# Ranking minibinder variants against thiamine phosphate synthase

The target was thiamine phosphate synthase from an Acidobacteriota bacterium, an enzyme of vitamin B1 biosynthesis.

Target sequence, possibly a single domain: MEESQDWESRTWFWEVGKLRIFATISERRNLTAPFWYGISARSFFPGLDPFQYLEALFRTNAQIIQWREKDLPAEVLRPLVRFGSERAVETGKIFLINSATWAALLESADGVHLTSTGSVTEAVRARRQSGRGEFLIGKSVHSVDEAIGAAAEGADYLLLGPVFDPLSKERQMAPIGVDALRSAVQQLQVPIFALGGIDRTNAELVLETGVAGVAGISWVKEEIEARMR

Starting minibinder, 84 residues: MTKEELKKELKETFEELKELKKELSELKEDEDIKMSKELIDLLMESSIEDISDKHLKALSFTKRNAENIRDNAKKFIKERKKEE

The site was mostly helical. It combined the target's hydrophobic V89, W102 and L106 with polar E86, S108 and Q129 and several arginines, including R78, R82, R125 and R128.

All structures and outcomes here are predictions from a structural model, plausible but untested by experiment. Each mutant was made from the best binder so far, called the working design, and compared with it.

## 1. F to Y at position 76

F76, in the binder's fourth helix, only grazed target Q129. With tyrosine there, the mutant ranked worse. It had no reliable modelled pose, so contacts could not explain the cost of the added hydroxyl.

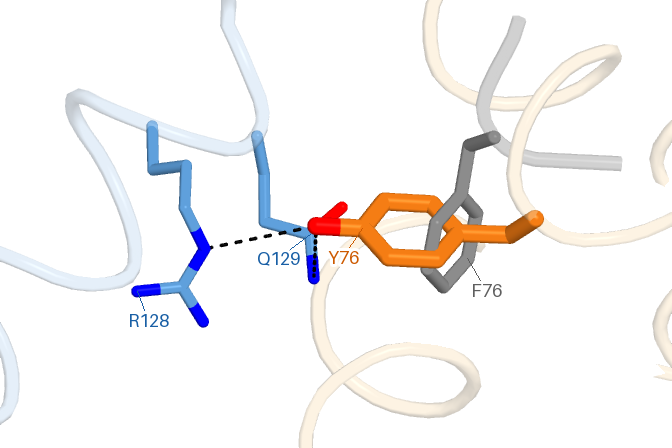
F to Y at position 76, with the old side chain in gray, the new one in orange and target R128 and Q129 in blue. These views use one predicted model apiece and draw its polar contacts as dashes; the text goes by what most predictions agree on, which may be fewer bonds.

## 2. L to I at position 42

L42, in the binder's second helix, lay against target W102 and L106 and made a backbone hydrogen bond to R78. Isoleucine reduced predicted binding, and the binder's placement became uncertain. Isoleucine branches next to the backbone, which may have suited this helical position poorly.

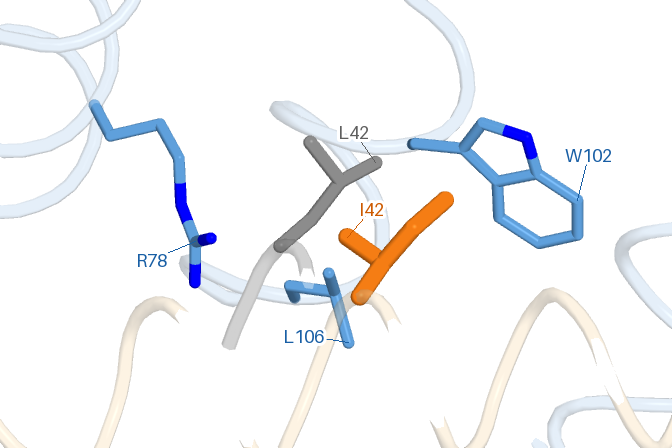
L to I at position 42, with target R78, W102 and L106.

## 3. M to N at position 35

The second helix's M35 nestled among target W102, R125, A126 and Q129. On changing it to asparagine, the modelled interface deteriorated. No dependable pose emerged, but a short polar amide probably could not cover the surface reached by a long, flexible methionine.

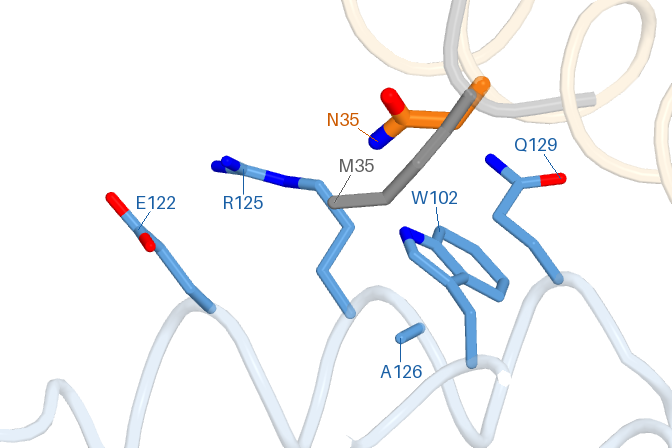
M to N at position 35, with target W102, E122, R125, A126 and Q129.

## 4. E to W at position 38

Binder E38, one turn along that helix, rested against target W102. Computed binding went down with tryptophan in its place. The complex could not be modelled with confidence, though a second bulky ring may have crowded W102.

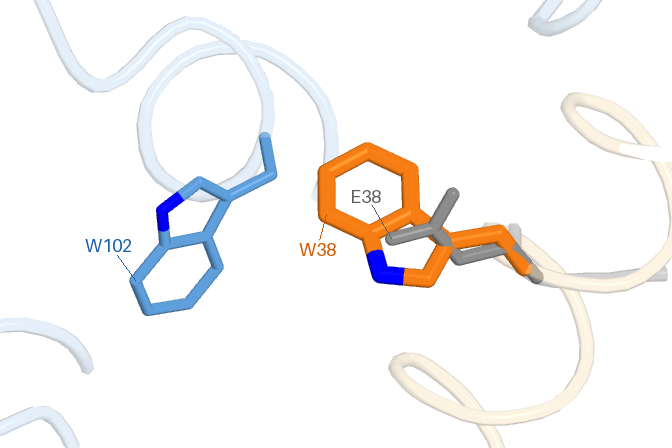
E to W at position 38, with target W102.

## 5. A to K at position 58

In the binder's fourth helix, A58 touched target R82 and had a backbone hydrogen bond to E86. The lysine mutant ranked worse and gave no trustworthy pose. A long, positive side chain plausibly met both crowding and repulsion beside R82.

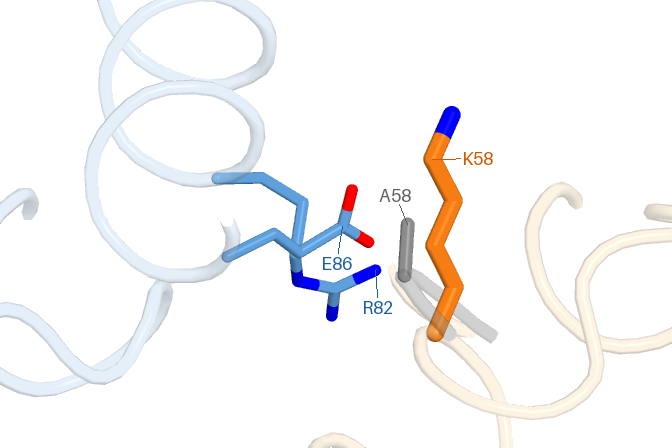
A to K at position 58, with target R82 and E86.

## 6. L to Q at position 42

Glutamine replaced the binder leucine that contacted target R78, W102 and L106. Predicted binding was essentially unchanged, and the edit was not kept.

Q42 only brushed R78 and L106. Binder D50 gained a salt bridge to target R82, and binder L39 exchanged target L106 for Q129, while hydrogen bonds from binder S36 and A58 disappeared. These changes may have cancelled out. Glutamine, like leucine, is unbranched next to the backbone, so the contrast with isoleucine suggested that shape mattered more here than hydrophobicity.

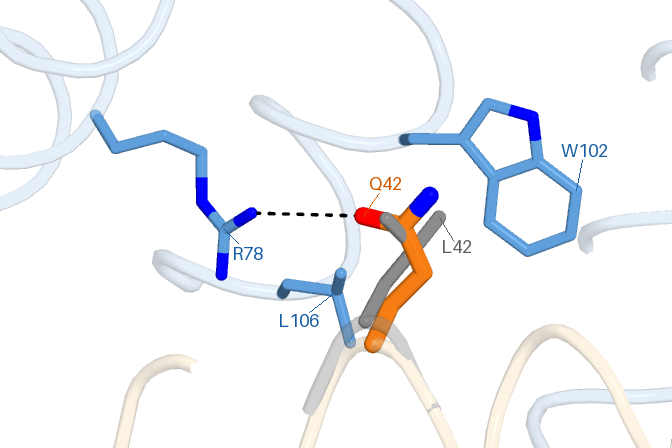
L to Q at position 42, with target R78, W102 and L106.

## 7. S to H at position 36

S36, in the binder's second helix, hydrogen-bonded to target Q129. Substituting histidine was expected to reduce affinity. The resulting pose was uncertain, but the ring may have been too large for the space that serine's hydroxyl occupied.

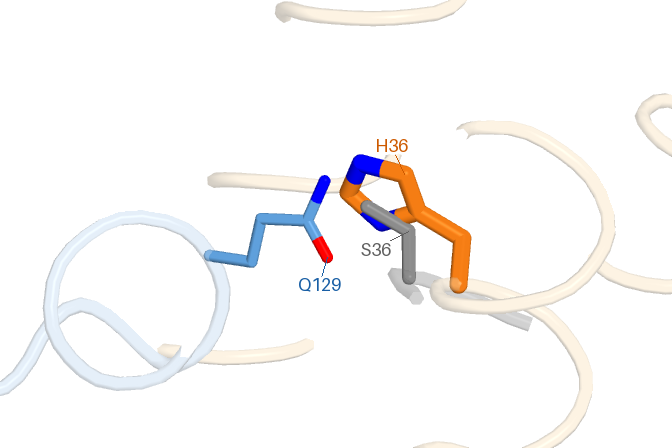
S to H at position 36, with target Q129.

## 8. D to P at position 32

Binder D32 formed salt bridges from the second helix to target R125 and R128. With proline, computed binding went down sharply, and no credible pose remained. Proline removed the negative charge and may also have distorted the helix, two effects this mutant could not separate.

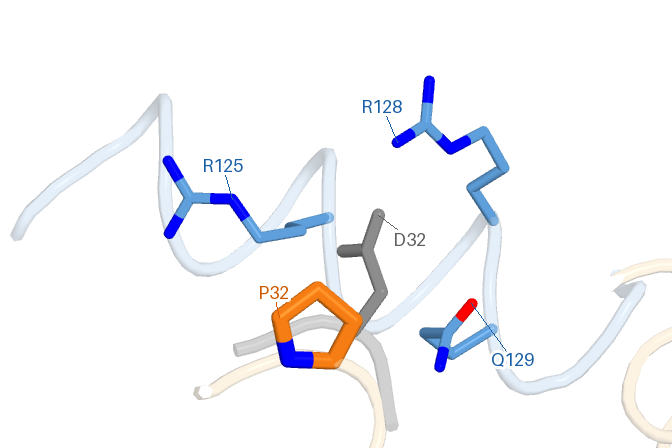
D to P at position 32, with target R125, R128 and Q129.

## 9. S to Q at position 46

From a binder loop, S46 hydrogen-bonded to target R78. Glutamine ranked worse, leaving the starting sequence as the working design. No reliable contacts could be assigned, although the longer side chain may have carried its polar group past R78.

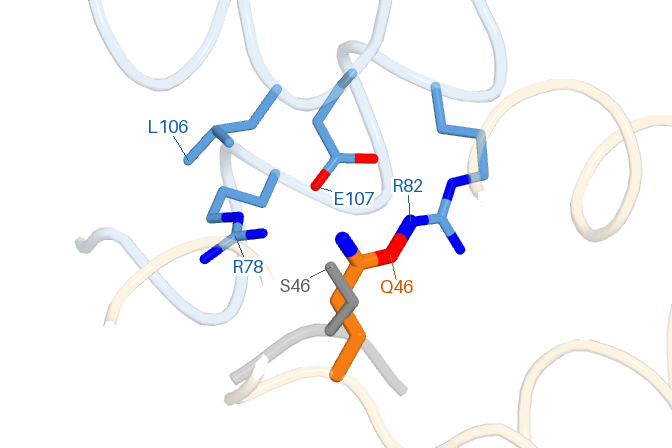
S to Q at position 46, with target R78, R82, L106 and E107.

## 10. S to D at position 47

The neighbouring loop residue, S47, made only glancing contact with target R82. The modelled interface improved with aspartate, and D47 entered the working design.

D47 itself had no persistent contact with the target, but binder I51 now met target R82 and binder H55 met target E86. The benefit therefore seemed indirect. Aspartate may have favored a loop shape that presented these residues, or added longer-range attraction to the target's arginines.

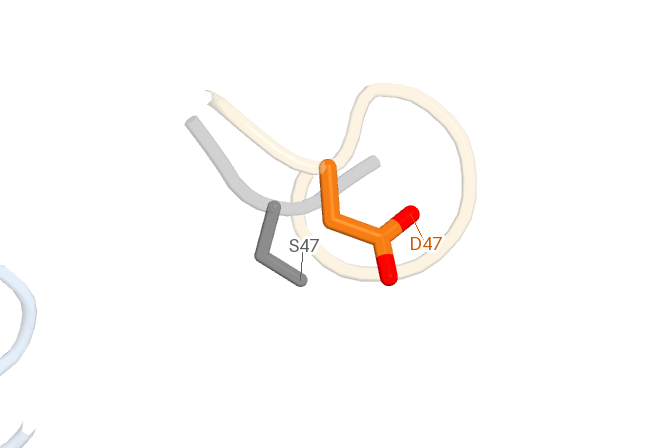
S to D at position 47, with no target residue close enough to be drawn.

## 11. F to W at position 61

In the working design, F61 of the fourth helix lay against target E86, V89 and S108. The tryptophan mutant ranked better and was carried forward.

W61 kept those contacts and also reached target S85, suggesting that the larger ring covered this patch more fully. Elsewhere, binder F76 settled against target Q129, while binder L42 and N72 lost contact with target L106 and G131, respectively.

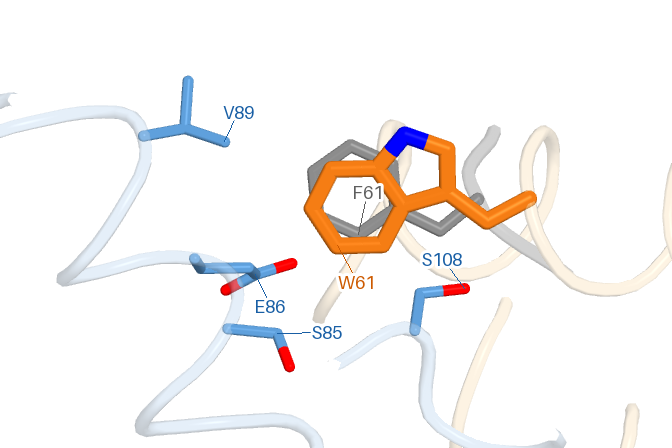
F to W at position 61, with target S85, E86, V89 and S108.

## 12. F to N at position 76

Binder F76, now resting on target Q129, was changed to asparagine. Predicted binding was greatly reduced, and the binder could not be placed with confidence. Both replacements tried here were more polar than phenylalanine, so a nonpolar ring may have supported the interface or the binder's own fold.

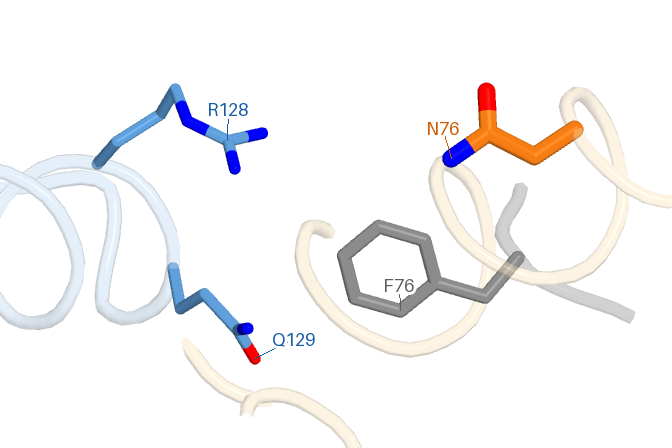
F to N at position 76, laid onto the earlier design's pose, with target R128 and Q129.

## 13. D to S at position 47

This edit returned binder D47, which had no lasting target contact, to serine while retaining W61. The mutant ranked far worse, so D47 stayed.

Serine had no stable target partner either. Binder I51 lost target R82, and binder H55 lost both its packing and its hydrogen bond with target E86, although binder L42 and N72 regained their earlier contacts. This supported the inference that D47 helped position the segment after it.

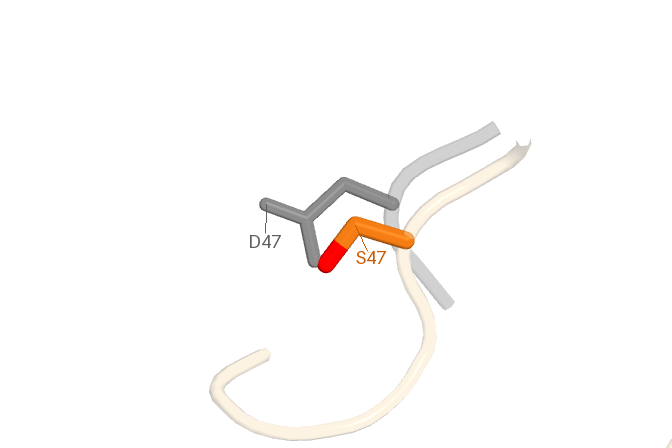
D to S at position 47, with no target residue near enough to be shown.

## 14. H to M at position 55

H55, in a binder loop, touched target R82 and E86 and hydrogen-bonded to the latter. With methionine, the modelled interface deteriorated severely.

M55 retained only R82. Binder I51 also lost R82, and binder D32 and F76 lost their contacts with target Q129. Methionine's side chain cannot donate a hydrogen bond to E86, which probably loosened the wider interface.

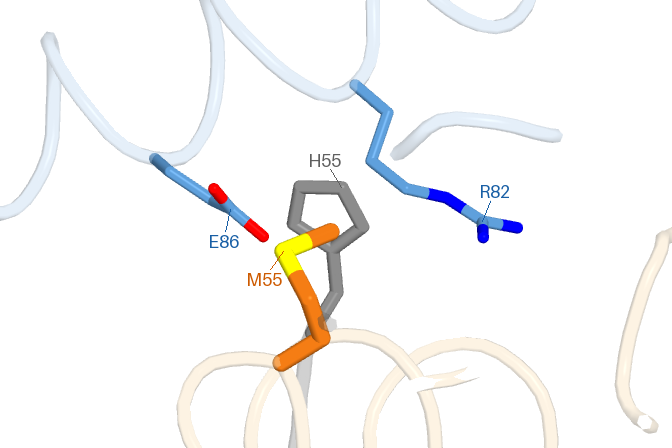
H to M at position 55, with target R82 and E86.

## 15. I to W at position 51

I51, in the binder's third helix, leaned on target R82. Tryptophan left computed binding about level, and the working design kept isoleucine.

W51 still contacted R82, and binder L42 recovered target L106, but binder H55 lost its hold on target E86. The extra bulk appeared to trade one interaction for another.

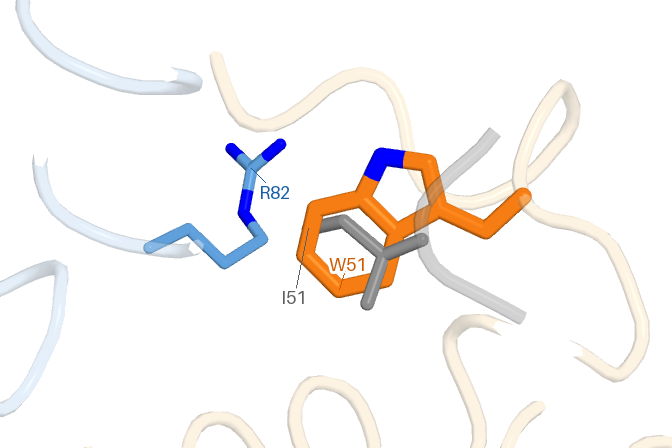
I to W at position 51, with target R82.

## 16. E to K at position 38

In the working design, E38 of the second helix only skimmed target W102. Lysine was expected to enhance affinity, and the edit was kept.

K38 made no consistent target contact. Binder D32 lost its hydrogen bond to target Q129, and binder L39 lost target W102 and L106, so the contacts did not explain the gain. A flexible lysine may have improved the binder's own charge balance without the bulk of the tryptophan tried earlier.

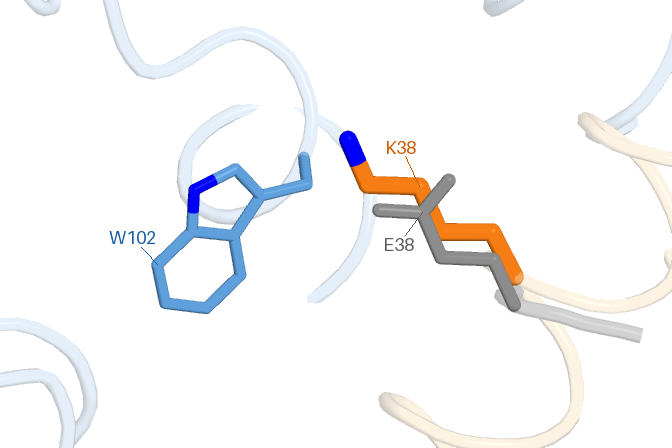
E to K at position 38, with target W102.

## The best-ranked design

Mutant 16 ranked best overall and far better than the start. It carried S to D at position 47, F to W at position 61 and E to K at position 38.

Final sequence: MTKEELKKELKETFEELKELKKELSELKEDEDIKMSKKLIDLLMESDIEDISDKHLKALSWTKRNAENIRDNAKKFIKERKKEE

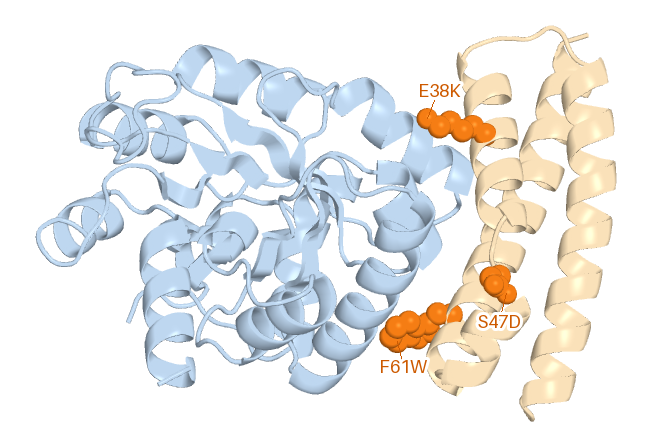
The whole final complex, with the target in pale blue, the binder in pale orange and the side chains that differ from the start as orange spheres.

## What the predictions favored

The final, confidently modelled interface paired binder acids with target arginines: D32 with R125 and R128, and D50 with R82. The binder's second helix supplied nonpolar packing, with M35 against target R125, A126 and Q129, L42 on W102 and L43 on L106. From the fourth helix, W61 covered the patch around target V89. Binder N65 and N72, which were never varied, hydrogen-bonded to the target backbone.

In the binder, the predictions favored an acid at 32, a long nonpolar side chain at 35, a large aromatic at 61 and phenylalanine at 76. They also favored small residues at 36, 46 and 58, and histidine at 55 as a hydrogen-bond partner for target E86. Aspartate at 47 and lysine at 38 were preferred despite making no steady contact.

They argued against proline at 32, tryptophan at 38, branching next to the backbone at 42 and methionine at 55. The larger residues tried at 36, 46 and 58 and the more polar ones tried at 35 and 76 were also disfavored.